Nanobody design against a Hyellaceae response regulator

The target was a two-component system response regulator from Hyellaceae, possibly a single domain of the full protein. The binder was a nanobody of 125 residues.

Target sequence: MKNLLIVEDSFIDLNNFIPLFLRKGFNVLITRSGAEALRIIENSPPDIILLDVILPDISGFNVCQRLKQKAATKNIPVVICSIRKSEIEQFWGLKIGANAYLTKPVGQENLVNTIDRLVA

Starting nanobody: QVQLVESGGGSVQAGGSLRLSCAASGYTSGLSAMGWFRQAPGKEREGVAALDLDDGSTYYADSVKGRFTVSLDNAKNTVYLQMNSLKPEDTALYYCAAILRRGSGGSGPAAFLYWGQGTQVTVSA

This is the structural model for those sequences.
């Protein structure tokens, strides 16, 4: 069973994501804060992270950067999922080491396929 | 360690121009990208312009396309942001950013995003 950490502040997006990944057989962990996400990951590394850029405390880019800077966490796949769809935001996200960048609204099939490919 | 030093900020009237500079030093394996972000009071930091140092591509926020140009002086390891036709909404703290190119064969991180201290740009109506 694979562990998926969802870092997302939107209750609407969480309500869409949680049932979807439970049906796919993931153990789903949730946090709404970037700082809490970093603590969770450090103590109990997940197999994959679904990460919003817009968080109440720090940017998801900052979370992704910190994870990719540390040997213990740099190999955990990070999927950024954000309403930010401009070419420059996608460029920076992928350049800092995100393994995929998906723009909201995201189709369930595209989201699941991306996650399945990266945990395989 | 990578150091990024911005300069060229200041105050101008709407319609004016400024050129920001960012000198990069303290790296041995080269840079993979350089560019600019900005943060206005009460807003999130947003990407403004970027230069992909692996293939030479440039990227711009839609709000600055046609007005801003990012460029590199290889001899000085300095990235520039030429800002023309400035508007009051361009008022922000502008940060230089860079990504260090690192292989995955050693213990180093795959990509680091480094930040400068920022330079203030203020555009009055």
């Amino acid at each position: 069973m694979k562990n998926l950490l969802i870092v997302e502040d939107s209750f609407i997006d969480l309500n869409n994501f949680i049932p979807l990944f439970l049906r796919k057989g993931f153990n789903v962990l949730i946090t709404r804060s970037g700082a809490e996400a970093l603590r969770i990951i450090e103590n109990s590394p997940p197999d994959i992270i679904l990460l919003d850029v817009i968080l109440p405390d720090i940017s998801g880019f900052n979370v992704c950067q910190r994870l990719k800077q540390k040997a213990a966490t740099k190999n955990i796949p990070v999927v950024i999922c954000s309403i930010r769809k401009s070419e420059i935001e996608q460029f920076w996200g992928l350049k800092i080491g995100a393994n995929a960048y998906l723009t909201k609204p995201v189709g369930q099939e595209n989201l699941v396929n991306t996650i399945d490919r990266l945990v395989a | 360690q990578v150091q990024l030093v911005e300069s060229g900020g200041g105050s101008v009237q709407a319609g004016g121009s400024l050129r920001l500079s960012c000198a990069a030093s303290g790296y041995t394996s080269g840079l993979s990208a350089m560019g600019w972000f900005r943060q206005a009071p009460g807003k999130e930091r947003e990407g403004v312009a970027a230069l992909d140092l692996d293939d030479g591509s440039t990227y711009y926020a839609d709000s600055v396309k046609g007005r801003f140009t990012v460029s590199l002086d290889n001899a000085k390891n300095t990235v520039y942001l030429q800002m023309n036709s400035l508007k009051p909404e361009d008022t922000a703290l502008y940060y230089c950013a860079a990504i260090l190119r690192r292989g995955s064969g050693g213990s180093g991180p795959a990509a680091f995003l480094y930040w400068g201290q920022g330079t203030q740009v203020t555009v009055s109506a």

The site on the target included helical residues Gln65, Lys68, Gln69, Glu87, Ile88, Phe91, Trp92, Lys95 and Ile96, and loop residues Lys74, Asn75 and Arg84. Numbering runs sequentially along each chain, without an antibody scheme. All structures and binding effects described here were computed, not measured. Each round mutated the parent, meaning the best nanobody so far.

1. Isoleucine 99 to phenylalanine and serine 107 to lysine, both in CDR3, gave a binder predicted to be looser than the parent. Ile99 had packed against the target's Trp92, Lys95 and Ile96, while Ser107 only grazed its Lys74. The variant had no reliable pose. A ring at 99 may have been too bulky, or the new lysine repelled by Lys74.

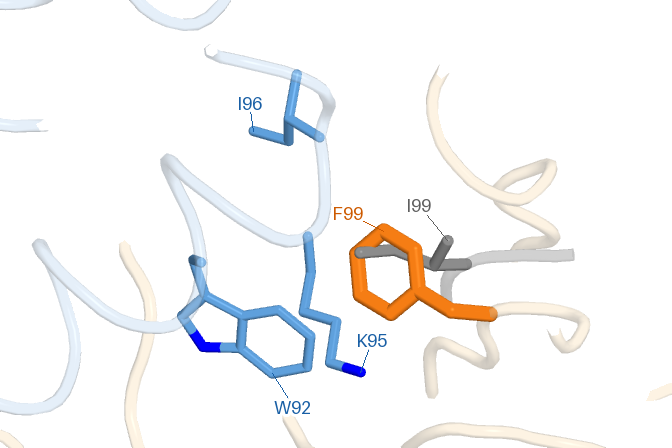
Isoleucine 99 to phenylalanine beside target Trp92, Lys95 and Ile96, with the old side chain gray, the new one orange and target residues blue. The close-ups each come from a single predicted structure, whose polar contacts are dashed; a bond that most other predictions lack is treated as absent in the text.

2. With alanine 33 to isoleucine in CDR1 and isoleucine 99 to tyrosine in place, predicted binding fell sharply. Ala33 had rested against the target's Phe91 and Trp92, and Ile99 shared Trp92. No dependable pose emerged, suggesting that enlarging both overcrowded an already close fit.

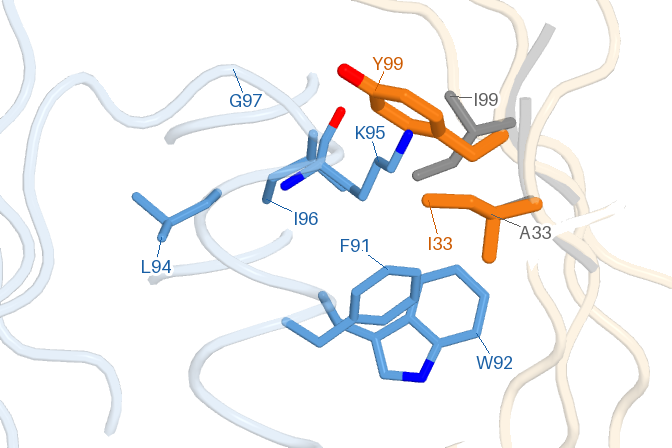
Isoleucine 99 to tyrosine and alanine 33 to isoleucine, overlaid on the parent's pose near target Phe91, Trp92, Lys95 and Ile96.

3. Tyrosine 59 to lysine in CDR2 came with proline 109 to isoleucine in CDR3, and computed affinity worsened. Lys59 kept the tyrosine's target partners, Glu87, Ile88 and Phe91, and neither residue at 109 made steady contact. The binder's Ala97 newly met target Trp92. These contacts left the decline unexplained, though a flexible lysine may cover hydrophobic surface less well than a ring.

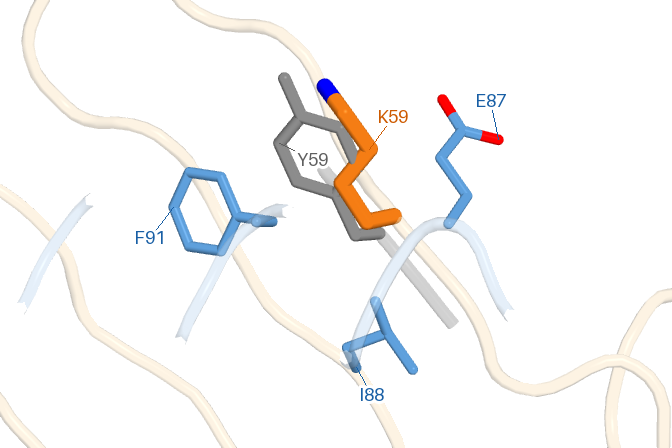
Tyrosine 59 to lysine beside target Glu87, Ile88 and Phe91.

4. Introducing glycine 35 to threonine in CDR1 and tyrosine 59 to arginine left predicted binding about level. Thr35 packed against target Trp92, which glycine had only brushed, while Arg59 kept target Glu87 and Phe91 but lost Ile88. On the binder, Ala97 gained Trp92 as Ala33 and Ala50 lost it, Ala111 gained a backbone hydrogen bond to target Gln69, and Lys65 lost its salt bridge to Glu87. Gains and losses apparently cancelled, and the parent stayed.

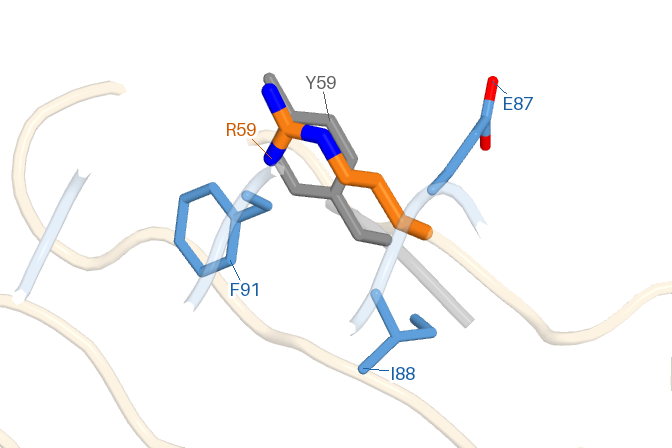
Tyrosine 59 to arginine beside target Glu87, Ile88 and Phe91.

5. Aspartate 54 to tyrosine in CDR2 and tyrosine 114 to phenylalanine in CDR3 produced a binder modelled as weaker than the parent. Asp54 had formed a salt bridge with target Lys95, whereas Tyr54 found no lasting partner. Position 114 made no steady contact either way. The lost charge pair was the likeliest cause, despite new packing between the binder's Pro109 and target Lys74.

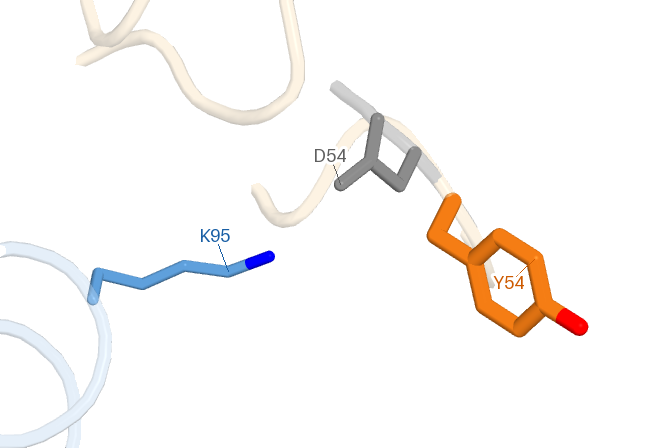
Aspartate 54 to tyrosine near target Lys95.

6. With isoleucine 99 to valine and alanine 111 to isoleucine, both in CDR3, predicted binding rose. Val99 kept target Trp92 but gave up Lys95 and Ile96. Ile111 packed against target Ile96, as alanine had, and added a hydrogen bond between its backbone and that of target Lys68. Trimming one side chain and enlarging the other may have seated the loop better. Both mutations were carried forward.

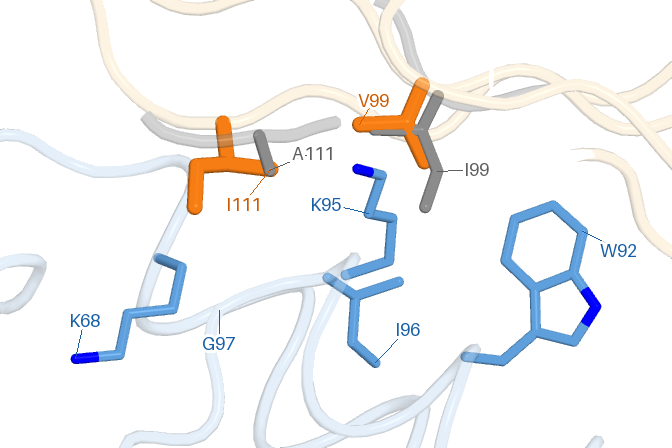
Alanine 111 to isoleucine and isoleucine 99 to valine near target Lys68, Trp92, Lys95 and Ile96.

7. Glycine 35 to tyrosine was paired with alanine 50 to valine in CDR2, and computed affinity worsened greatly. Ala50 had nestled against the target's Ile88, Phe91 and Trp92, with Gly35 at the edge of Trp92. The variant could not be placed with confidence. As in round 2, added bulk facing these aromatic rings was a plausible cause.

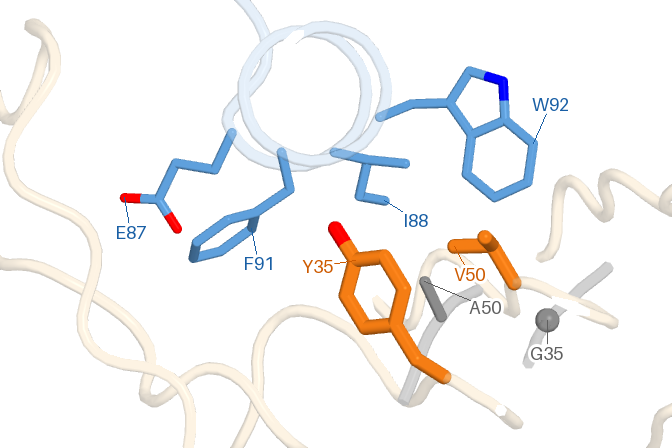
Alanine 50 to valine and glycine 35 to tyrosine near target Glu87, Ile88, Phe91 and Trp92.

8. Introducing serine 104 to glycine and alanine 110 to isoleucine, both in CDR3, raised predicted binding substantially. Ala110 had scarcely reached the target's Lys68, Gln69 and Lys74, but Ile110 packed against Gln69 and Lys74, whose polar tips sit on carbon chains that suit a hydrophobic neighbor. Position 104 had no steady contact before or after, and the binder's Ser32 lost a hydrogen bond to target Lys95. The new packing probably helped, although glycine may also have relaxed the loop. This variant became the parent.

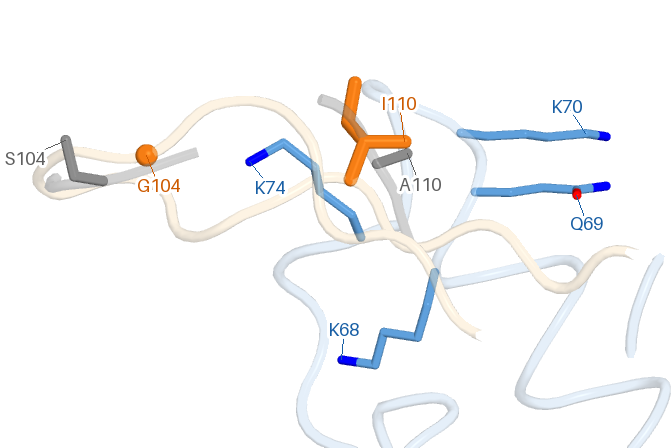
Alanine 110 to isoleucine and serine 104 to glycine near target Lys68, Gln69 and Lys74.

9. Serine 107 to glycine and phenylalanine 112 to threonine, both in CDR3, gave a binder predicted to be tighter than the parent. Ser107's backbone hydrogen bond to target Lys74 gave way to light contact with Lys74 and Asn75. Phe112 had packed against target Gln69, whereas Thr112 only skimmed Gln65 and Gln69. However, the binder's Ile111 gained a hydrogen bond to the backbone of Gln69, so smaller side chains perhaps let the main chains approach. Both mutations were kept.

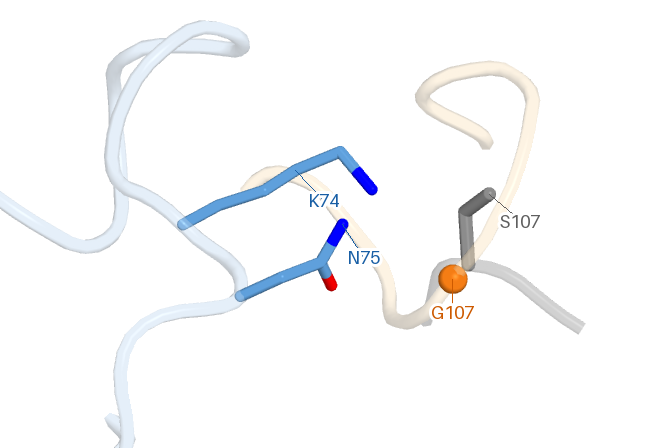
Serine 107 to glycine near target Lys74 and Asn75.

10. With serine 32 to tryptophan in CDR1 and glycine 108 to aspartate in CDR3, modelled binding fell steeply. Trp32 packed against target Lys95, replacing a backbone hydrogen bond that Ser32 made in this parent. Asp108 kept glycine's backbone bonds to target Lys74 and Asn75 but added no salt bridge. The binder's Val99 lost the Lys95 packing it had regained, and Ile111 lost its bond to target Gln69, suggesting that CDR3 had shifted.

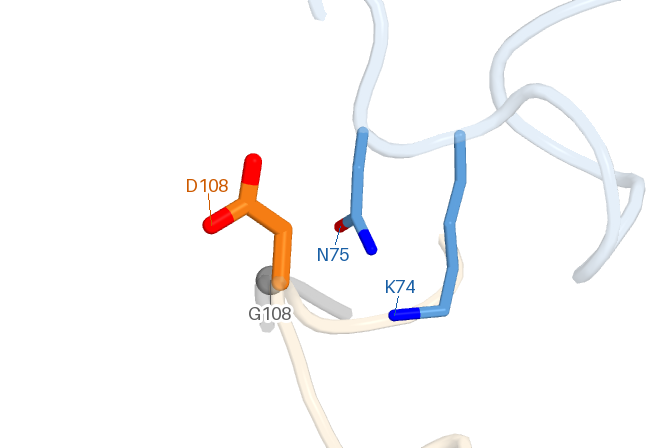
Glycine 108 to aspartate beside target Lys74 and Asn75.

11. Tyrosine 59 to arginine was combined with leucine 113 to phenylalanine in CDR3, and predicted affinity worsened markedly. Arg59 retained target Glu87, Ile88 and Phe91. Phe113 kept leucine's contact with target Gln65 and added Trp92 and Ile96, while the binder's Ser32 gained a hydrogen bond to target Lys95. The contacts did not explain the loss. Arg59 had been tolerated in round 4, which cast suspicion on Phe113, but both the parent and the accompanying mutation differed.

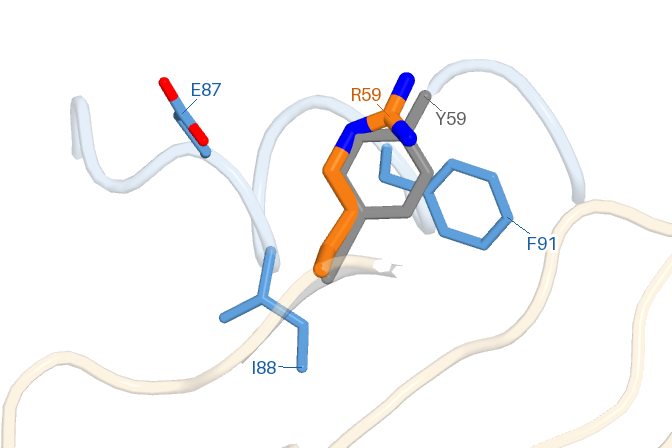
Tyrosine 59 to arginine beside target Glu87, Ile88 and Phe91.

12. Introducing glycine 35 to phenylalanine and, in CDR3, glycine 106 to glutamate lowered predicted binding sharply. Gly35 had lightly touched target Trp92, and Gly106 had hydrogen-bonded through its backbone to target Lys74. No trustworthy pose remained. Position 35 seemed to have room for threonine but not an aromatic ring, although glutamate could also have disturbed the loop.

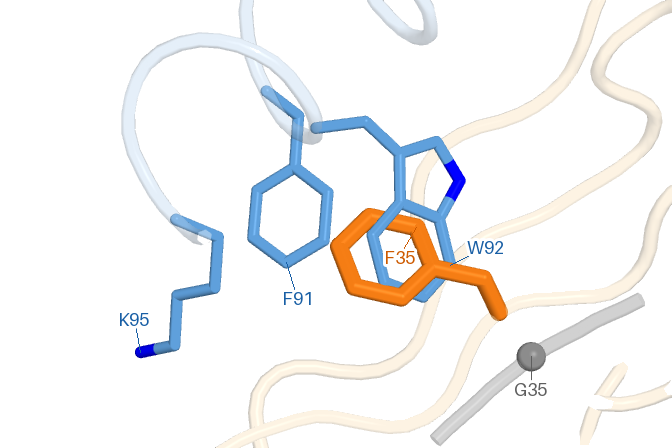
Glycine 35 to phenylalanine, overlaid on the parent's pose near target Phe91, Trp92 and Lys95.

13. Aspartate 52 to valine in CDR2 and isoleucine 111 to alanine gave a binder predicted to be much looser than the parent. Asp52 had packed against target Phe91 and formed a salt bridge with Lys95. Ile111 had covered target Ile96 and bonded to the backbones of Lys68 and Gln69. The variant's placement was uncertain. Since the starting design had a defined pose with Ala111, removing the aspartate's charge probably contributed.

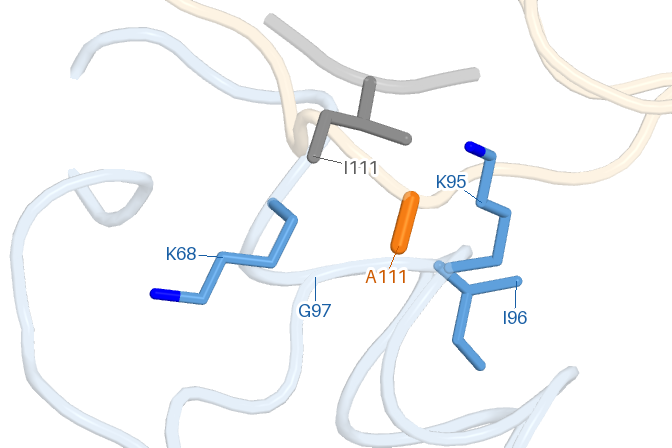
Isoleucine 111 to alanine, overlaid on the parent's pose near target Lys68, Lys95 and Ile96.

14. With glycine 106 to threonine and proline 109 to tryptophan, computed binding fell. Thr106 only brushed target Lys74, losing glycine's backbone hydrogen bond. Trp109, despite its size, merely grazed target Lys68 and Lys74, as proline had. The loop may have depended on glycine's backbone freedom or proline's rigidity.

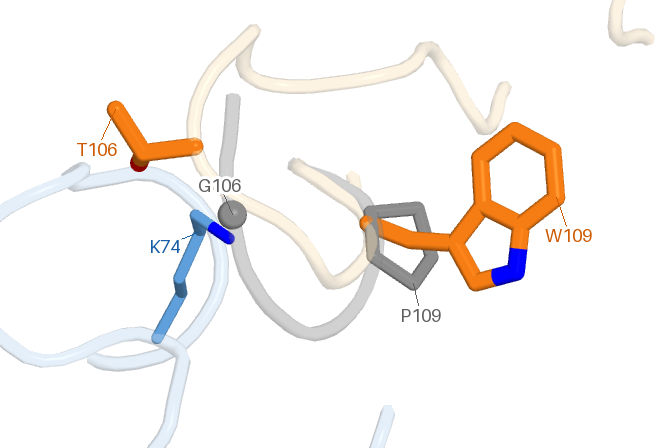
Glycine 106 to threonine and proline 109 to tryptophan near target Lys74.

15. Glycine 35 to proline came with isoleucine 111 to aspartate, and predicted affinity worsened severely. No credible pose was found to show whether Gly35's slight contact with target Trp92, or Ile111's packing and backbone bonds, survived. Proline could have distorted the strand, and aspartate would have put a charge against the target's hydrophobic Ile96.

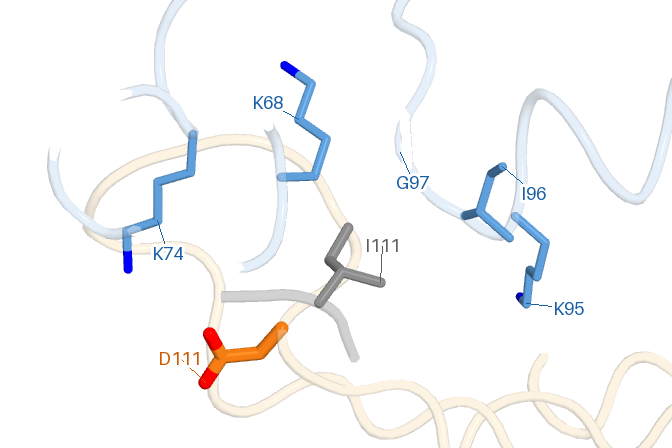
Isoleucine 111 to aspartate near target Lys68, Lys74, Lys95 and Ile96.

The best design was the one from round 9, with a confidently modelled interface and predicted binding far stronger than at the start. It carried Val99, Gly104, Gly107, Ile110, Ile111 and Thr112, all in CDR3.

Final nanobody: QVQLVESGGGSVQAGGSLRLSCAASGYTSGLSAMGWFRQAPGKEREGVAALDLDDGSTYYADSVKGRFTVSLDNAKNTVYLQMNSLKPEDTALYYCAAVLRRGGGGGGPIITLYWGQGTQVTVSA

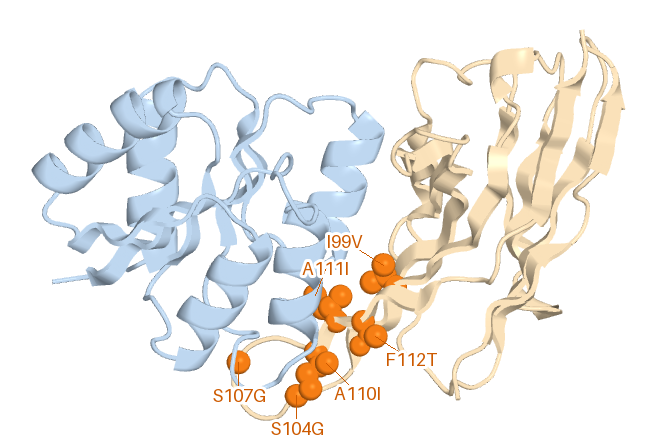
The final complex, with the target pale blue, the binder pale orange and side chains that differ from the start as orange spheres.

Because mutations came in pairs, lessons about single positions remained inferences. Against the target's Ile88, Phe91 and Trp92, the predictions favored compact binder residues, namely Ala33, Gly35, Ala50 and Val99, flanked by the rings of Phe37 and Tyr59. They favored keeping Asp52 and Asp54 paired with target Lys95, while the binder's Glu44, never varied, paired with target Arg84.

In CDR3, the predictions favored isoleucine at 110 against target Gln69 and Lys74, and at 111 against Ile96, with small Thr112 and then Leu113 beside target Gln65. They also favored a glycine-rich loop whose backbone, at 106 and 108, could bond to the target's Lys74 and Asn75 stretch. They argued against aromatic rings at 35 or 99, extra bulk at 33 or 50, loss of either aspartate, a charge at 111, and replacement of Gly106, Gly108 or Pro109.